# Editing a nanobody against PhnH

Our starting design was a nanobody, modelled against the phosphonate C-P lyase system protein PhnH from Alphaproteobacteria.

The target: MDASALIAVPVPNDLERLHNATYDALMWALARPGTVQTLPQPGLEAIVETLIDRECRVFSGHKTLLPLIASTGAAITGARDADHAFIDLETEAGLRDLAVAPAGSHLYPDDGATVFSGARIGEGQGLRLRGPGIETYEDIRLGGLRPDIWTLRATRCLYPTGFELFFVDGDRVVGLPRSTTVEVL

The starting nanobody: QVKLQQSGGGLVQPGGSLRLSCAASESISSLNMMGWYRQAPGNQRELVATITSDGLTIYADSVKGRFTISRDNAKNTVYLQMNNLEPGDTAVYYCNLARLRKGAPIEQYWGQGTQVTVSS

Folding the sequences together gives this model.
């Protein structure tokens, strides 16, 4: 028996540490909307590996994510039925997918979807954010998105109902919970 | 302040057709998104169809191929043509307008609601 076996058992593997760090970054992104959080591994793939399991219903508008999602055992669904949705919000198809994503109900507002999209953080459209987790307002810039997603979001996120949005740019993520008010600058 | 006046609706047999109208008190050519939502008893309000300012149409899967949204900018009116109606289409239908103004929260306006009943 080599010495690394003694240290590794019961040493947590690096995968467990990556999942915890990923989960923490996402939780902070929702707790502090508009702030940039750092993922330990870049891209939507790391989020799939951390969050998606056999009990999830998942939509992806990114064909490249489908093999990874399938490997988790999750049910692959349309956007209307998903609890987690990976949507390309730069596209017309992505706008349509977001339009039908679950927004929960007044009795069960947490049943709304969690939506992930690629974006360019720090460039593009200026946005002013207000709401829980923000002292007065937080100004951010998001690029690589259709401009009409903001009006669409406003029609679907009628607090307490709505969906949660995450914008991912490499190893950076910004969260936009349903409670956050968005003003386009 | 934009006002939305709905018209149309009523009782129809399965397989029938209805046309809903929603007239806005201001020009709709500058508005970002107009659409139709519906709410059946015991359910949350759901999207039926929406049209963006650049003319992109979006439909719920349950109505795709049967319903058509359109707008007439000269009359400041959006229409929902509903064909091949089913009992599951029974609901109160609401017109919605969402308008983006830079430097202000996104504005939303809702029509008064129009009952559509498809009797089996």
């Amino acid at each position: 028996m080599d010495a690394s076996a003694l240290i590794a058992v019961p040493v947590p593997n690096d995968l467990e540490r990556l999942h915890n760090a990923t989960y923490d970054a996402l939780m902070w992104a929702l707790a502090r909307p508009g702030t940039v959080q750092t993922l330990p591994q870049p891209g939507l793939e790391a989020i799939v590996e951390t969050l998606i399991d056999r009990e999830c219903r998942v939509f992806s508008g990114h064909k490249t994510l489908l093999p990874l999602i399938a490997s988790t055992g999750a049910a692959i669904t349309g956007a209307r039925d998903a609890d987690h949705a990976f949507i390309d919000l730069e596209t017309e198809a992505g706008l349509r997918d977001l339009a039908v994503a679950p927004a929960g109900s007044h009795l069960y507002p947490d049943d709304g979807a969690t939506v992930f999209s690629g974006a360019r953080i720090g460039e593009g459209q200026g946005l002013r954010l207000r709401g829980p987790g923000i002292e007065t307002y937080e100004d951010i810039r998001l690029g690589g998105l259709r401009p009409d997603i903001w009006t669409l979001r406003a029609t679907r996120c009628l607090y307490p109902t709505g969906f949660e949005l995450f914008f991912v740019d490499g190893d950076r993520v910004v969260g936009l919970p349903r409670s956050t008010t968005v003003e386009v600058l | 302040q934009v006002k939305l006046q709905q018209s149309g609706g009523g009782l129809v047999q399965p397989g029938g057709s209805l046309r809903l109208s929603c007239a806005a008190s201001e020009s709709i050519s500058s508005l970002n998104m107009m659409g139709w939502y519906r709410q059946a008893p015991g359910n949350q309000r759901e999207l039926v169809a929406t049209i963006t300012s650049d003319g992109l149409t979006i439909y719920a899967d349950s109505v795709k191929g049967r319903f058509t949204i359109s707008r007439d900018n000269a009359k400041n009116t959006v229409y929902l043509q509903m064909n091949n109606l089913e009992p599951g289409d029974t609901a109160v239908y609401y017109c919605n307008l969402a308008r983006l103004r830079k430097g202000a929260p996104i504005e939303q306006y809702w029509g008064q609601g129009t009952q559509v009943t498809v009797s089996s």

Numbering runs sequentially along each chain, without an antibody scheme. Every structure and outcome here was predicted by a model, and experiments might disagree.

The nanobody lay across a mostly helical surface. From CDR1, Met33 rested against target Leu152. From CDR2, Leu56, Thr57 and Ile58 covered the helix bearing target Arg96. CDR3 ran over target Trp150, Thr151 and Ala154 and reached the strand containing target Glu183 and Val184. Framework Tyr37 hydrogen-bonded to target Thr155.

Each round edited the best design so far, which we will call the parent.

## Round 1: leucine in place of Asn96

Leucine in place of the binder's Asn96, in CDR3, was predicted to be very harmful. The asparagine had only grazed target Thr155, and the variant could not be placed reliably. So faint a contact hardly explains the result, though asparagine may have supported the loop's shape. The parent stayed.

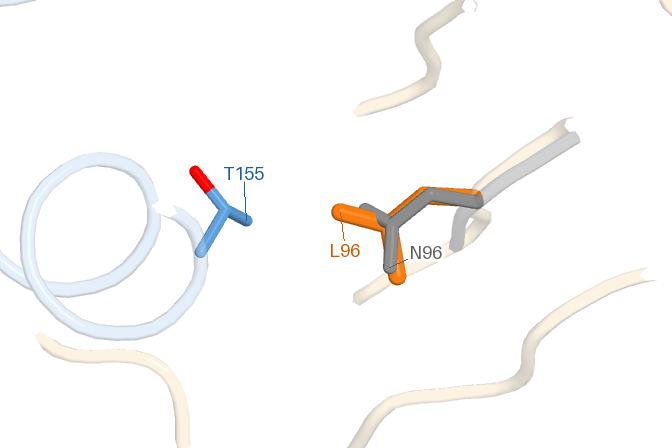
Leucine (orange) in place of Asn96 (gray), laid onto the parent's pose, with target Thr155 (blue). These views use one predicted model apiece and draw its polar contacts as dashes; the text follows the consensus of the predictions, so the two can differ.

## Round 2: tyrosine in place of Met33

With tyrosine in place of Met33, the nanobody was predicted to bind far worse. Methionine had lain against target Leu152, whereas the variant found no trustworthy binding position. A rigid ring may fit poorly where a flexible chain can bend around the helix. We kept methionine.

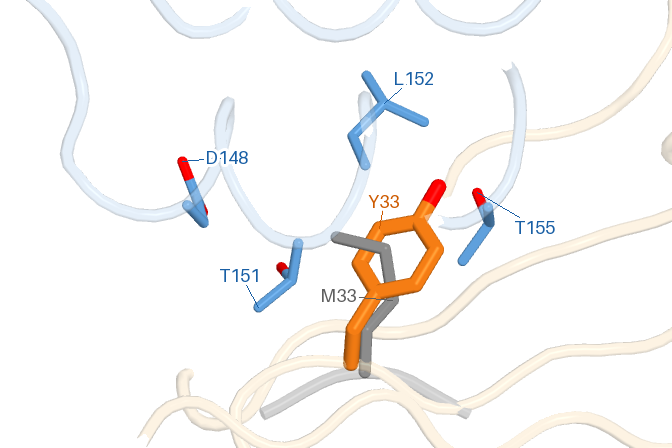
Tyrosine in place of Met33, with target Asp148, Thr151, Leu152 and Thr155.

## Round 3: tyrosine in place of Ile106

The calculation strongly disfavored tyrosine in place of Ile106. This CDR3 isoleucine had nestled against target Trp150, Thr151 and Ala154, and with tyrosine the docking became uncertain. The site probably suited a compact hydrophobic group better than a long aromatic one. The edit was dropped.

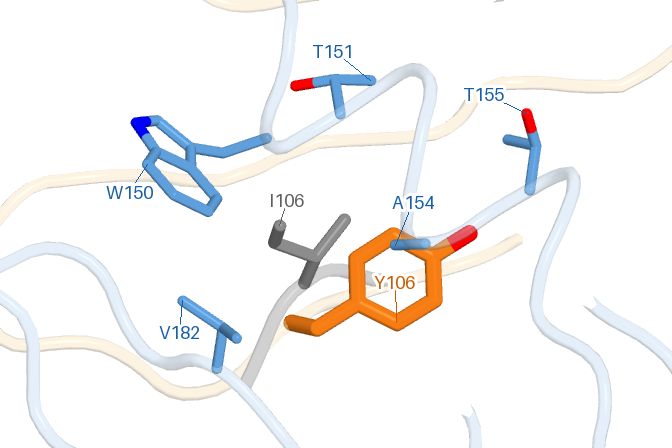
Tyrosine in place of Ile106, with target Trp150, Thr151, Ala154, Thr155 and Val182.

## Round 4: asparagine in place of Gln108

Asparagine in place of Gln108 was expected to enhance affinity. Glutamine had hydrogen-bonded to the backbone of target Ala154 while leaning on that residue and Thr155. Asparagine kept the bond without the leaning, and the binder's Leu100 shifted from target Thr151 to Trp150. Perhaps the shorter amide made the same bond with less flexibility to give up. This became the parent.

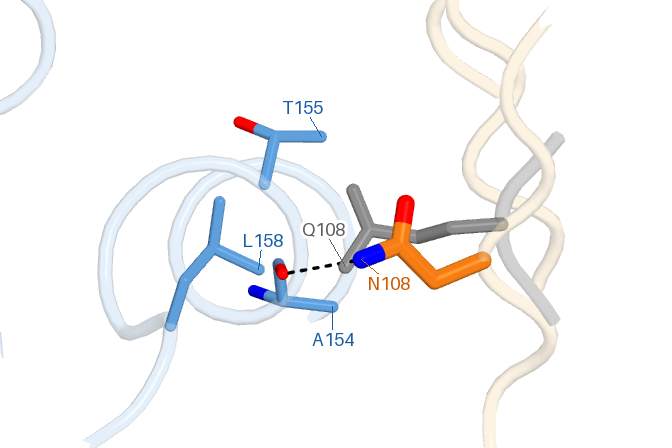
Asparagine in place of Gln108, with target Ala154, Thr155 and Leu158.

## Round 5: asparagine in place of Thr52, tryptophan in place of Lys102

Asparagine in place of Thr52, together with tryptophan in place of Lys102, underperformed badly in silico. In CDR2, the threonine had brushed target Leu95 and Asp148, while in CDR3 the lysine had rested on target Leu185. The variant gave no dependable complex, so we could neither inspect its contacts nor assign blame. Neither edit was kept.

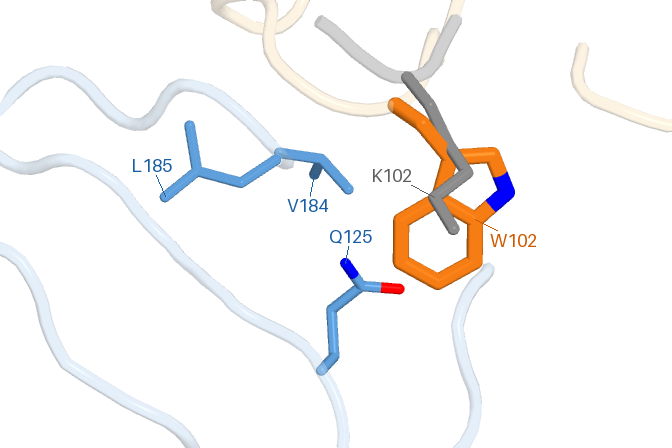
Tryptophan in place of Lys102, laid onto the parent's pose, with target Gln125, Val184 and Leu185.

## Round 6: glutamate in place of Ala104

Glutamate in place of Ala104, in CDR3, was predicted to be helpful. In this parent, alanine had only skimmed target Glu183 and Val184. The new residue hydrogen-bonded to Glu183 through its own backbone. The binder's Leu100 regained target Thr151, while its Leu31 left target Pro147 and Asp148.

Why would an acid suit the neighborhood of another acid? The contacts showed no role for its side chain, so the benefit may have come from how the loop sat. We carried it forward.

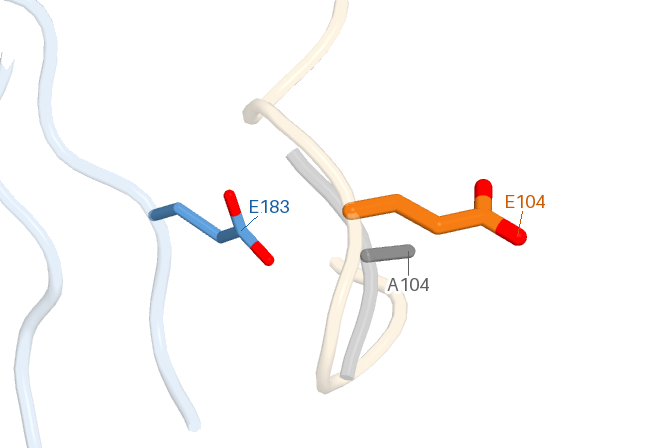
Glutamate in place of Ala104, with target Glu183.

## Round 7: alanine in place of Leu100

The design with alanine in place of Leu100 outperformed its parent in silico. Leucine had touched target Thr151 and Val184, and alanine kept only Val184. But look at the rest of CDR3: Ile106 gained a backbone-to-backbone hydrogen bond with target Val182, and Gly103 traded its backbone bond with target Val184 for one to Glu183. The binder's Leu31 also returned to target Pro147. Removing bulk plausibly let the loop settle along the strand. This was the new parent.

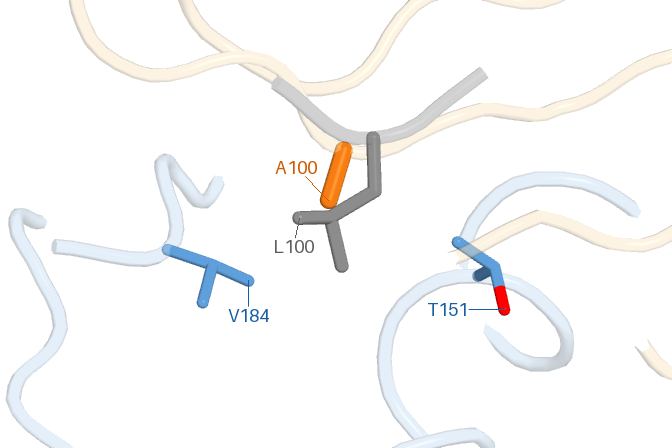
Alanine in place of Leu100, with target Thr151 and Val184.

## Round 8: isoleucine in place of Ala98, leucine in place of Asn108

Isoleucine in place of Ala98 and leucine in place of Asn108 were together expected to reduce affinity sharply. Isoleucine kept alanine's contact with target Thr151 and added Thr155. Leucine also met Thr155 but could not make asparagine's hydrogen bond to the Ala154 backbone. The binder's Leu31, Ala100 and Ile106 each lost contact somewhere. Crowding, the missing bond or both could have been responsible, and the parent stood.

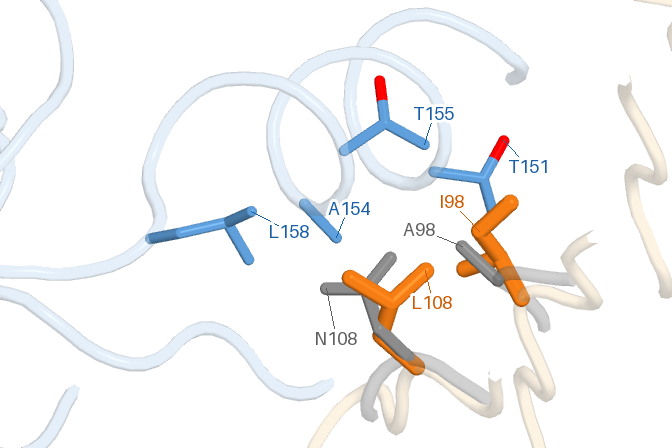
Isoleucine in place of Ala98 and leucine in place of Asn108, with target Thr151, Ala154, Thr155 and Leu158.

## Round 9: tyrosine in place of Asn32

Tyrosine in place of Asn32, in CDR1, was predicted to be harmless, with no real gain. Both side chains made only glancing contact with target Thr151, which suggests a peripheral position with room to spare. The binder's Tyr37 and Asn96 picked up contacts with target Arg156 and Thr155, respectively, to no evident effect. We retained the parent.

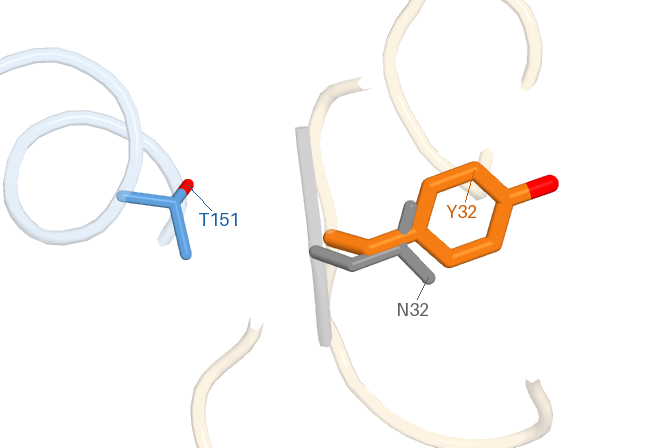
Tyrosine in place of Asn32, with target Thr151.

## Round 10: isoleucine in place of Leu56, valine in place of Ile106

Predicted binding was about the same with isoleucine in place of Leu56 and valine in place of Ile106. Position 56 kept target Glu92 but lost Arg96. Valine let go of target Trp150 and Val184, while preserving Thr151, Ala154 and the backbone bond to Val182. Similar hydrophobic side chains seemed tolerable, at least as a pair, but were not adopted.

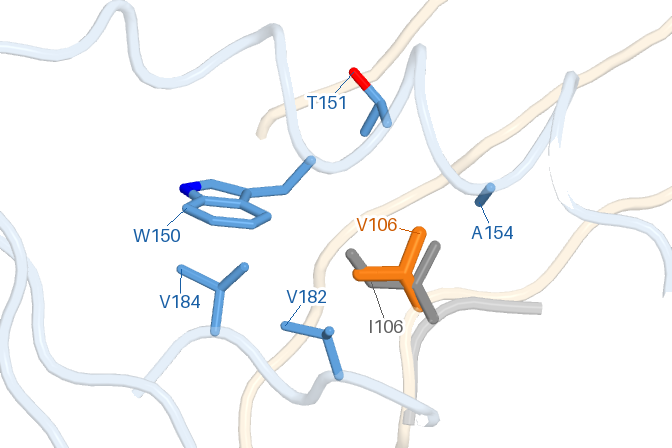
Valine in place of Ile106, with target Trp150, Thr151, Ala154, Val182 and Val184.

## Round 11: histidine in place of Thr52

Histidine in place of Thr52 was disfavored by the calculation. Threonine had sat against target Asp148. Histidine hydrogen-bonded to it and reached target Leu95, while the binder's Leu31 lost target Pro147. Those contacts do not readily explain the decline, although the larger ring may have nudged the neighboring loops. Threonine stayed.

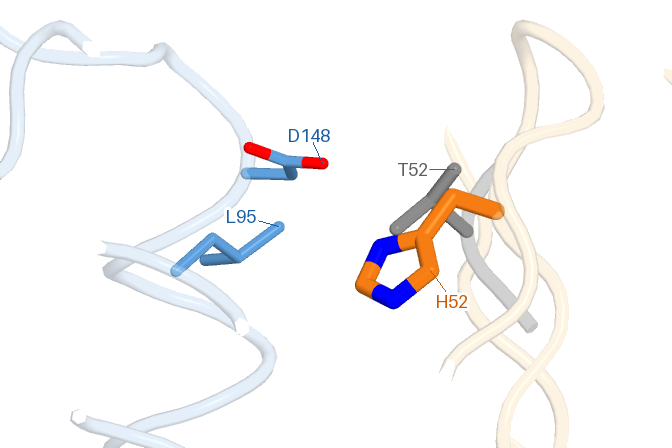
Histidine in place of Thr52, with target Leu95 and Asp148.

## Round 12: tyrosine in place of Met33, arginine in place of Thr52

Combining tyrosine in place of Met33 with arginine in place of Thr52 was predicted to be very harmful. Tyrosine kept methionine's contacts with target Thr151 and Leu152 and hydrogen-bonded to Asp148. Arginine formed a salt bridge with Asp148, but brought its positive charge near target Arg146. The binder's Asp54 lost both its salt bridge with Arg146 and its unfavorable closeness to Asp148.

Tyrosine had already fared poorly alone, so we could not single out the charge clash. Bulk at both positions may have outweighed the new bonds. Both edits were discarded.

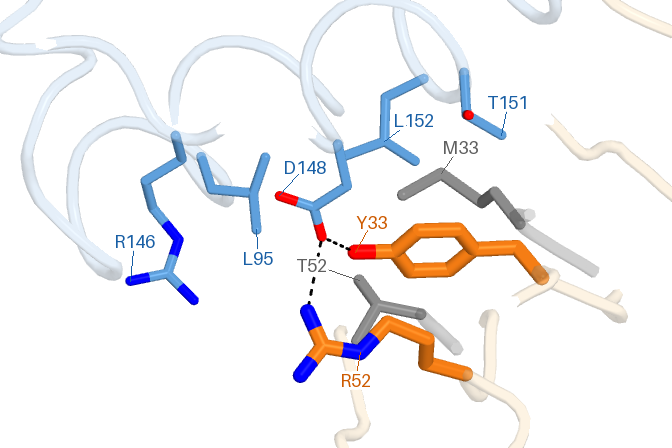
Tyrosine in place of Met33 and arginine in place of Thr52, with target Leu95, Arg146, Asp148, Thr151 and Leu152.

## Round 13: arginine in place of Glu104, tyrosine in place of Pro105

With arginine in place of Glu104 and tyrosine in place of Pro105, the design was predicted to bind much worse. Tyrosine hydrogen-bonded to target Arg130 and lay against Thr181 and Glu183, all of which proline had scarcely reached. Arginine formed no salt bridge with Glu183, and the backbone bonds of binder positions 103 and 104 moved from that residue to Val184. The binder's Ile106 also lost target Trp150. The pair may have disturbed the loop's alignment, so the parent remained.

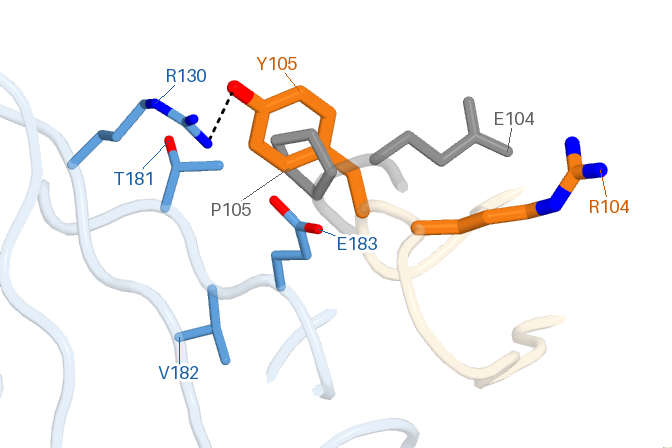
Arginine in place of Glu104 and tyrosine in place of Pro105, with target Arg130, Thr181, Val182 and Glu183.

## Round 14: tyrosine in place of Ile106

On the current parent, tyrosine in place of Ile106 again underperformed heavily in silico. This time we had contacts to inspect. The ring kept target Trp150, Thr151 and Val184 and added Val182, but lost Ala154. The binder's Gly103 and Glu104 lost their bonds to target Glu183, and its Ala100 left Val184. The ring seemed to fit only by displacing the loop. We kept isoleucine.

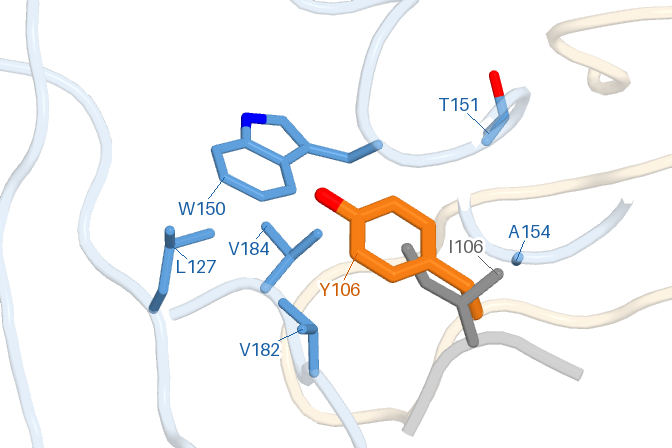
Tyrosine in place of Ile106, with target Leu127, Trp150, Thr151, Ala154, Val182 and Val184.

## Round 15: threonine in place of Met33, serine in place of Asp54

Threonine in place of Met33, with serine in place of Asp54, was favored by the calculation. Threonine preserved methionine's contacts, added target Thr155, and hydrogen-bonded to Thr151 and the Leu152 backbone. Serine gave up the salt bridge with target Arg146, but replaced an acid-to-acid approach to Asp148 with a hydrogen bond. The binder's Thr52 now bonded to Asp148 too. Small hydroxyl side chains appeared to suit this polar patch, though neither edit was tested alone. Both were carried forward.

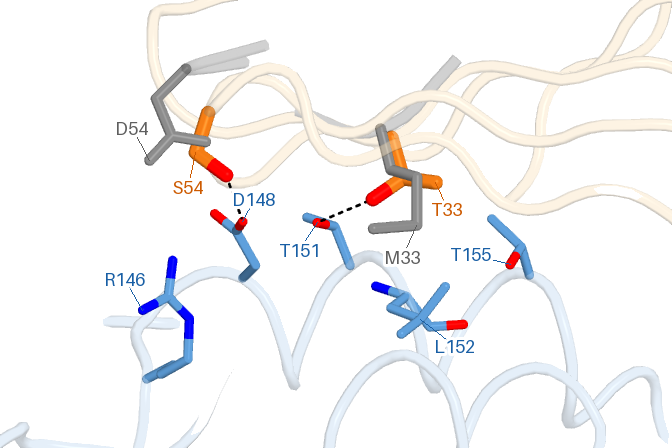
Threonine in place of Met33 and serine in place of Asp54, with target Arg146, Asp148, Thr151, Leu152 and Thr155.

## What this target wants from a binder

The best design overall came from round 15 and carried Thr33, Ser54, Ala100, Glu104 and Asn108. It was predicted to bind far better than the start, with a confidently modelled interface.

Its sequence: QVKLQQSGGGLVQPGGSLRLSCAASESISSLNTMGWYRQAPGNQRELVATITSSGLTIYADSVKGRFTISRDNAKNTVYLQMNNLEPGDTAVYYCNLARARKGEPIENYWGQGTQVTVSS

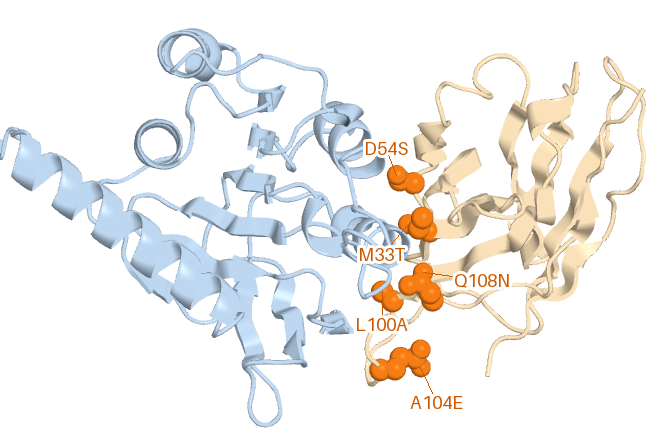
The whole final complex, with the target pale blue, the binder pale orange and the side chains that differ from the start as orange spheres.

Along the target helix from Asp148 to Thr155, the predictions favored small polar side chains: threonine at binder positions 33 and 52, serine at 54, and asparagine at 108 to reach the Ala154 backbone. Tyr37 kept a hydrogen bond to target Thr155. Leu56 and Ile58 supplied hydrophobic cover around target Arg96, although that patch was little explored.

At the strand from target Val182 to Val184, the predictions favored a CDR3 held by backbone hydrogen bonds. That went with alanine at binder position 100, glutamate at 104, and a compact, branched hydrophobic residue at 106, against target Trp150, Thr151 and Ala154.

They argued against tyrosine at 33 or 106, larger residues at 52 and leucine at 96. Paired edits also cautioned against hydrophobic bulk at 98 and 108, and against replacing Glu104 and Pro105 with large residues. Added contacts often accompanied worse predicted binding, and the calculation generally preferred side chains that seemed to leave the loops room to settle.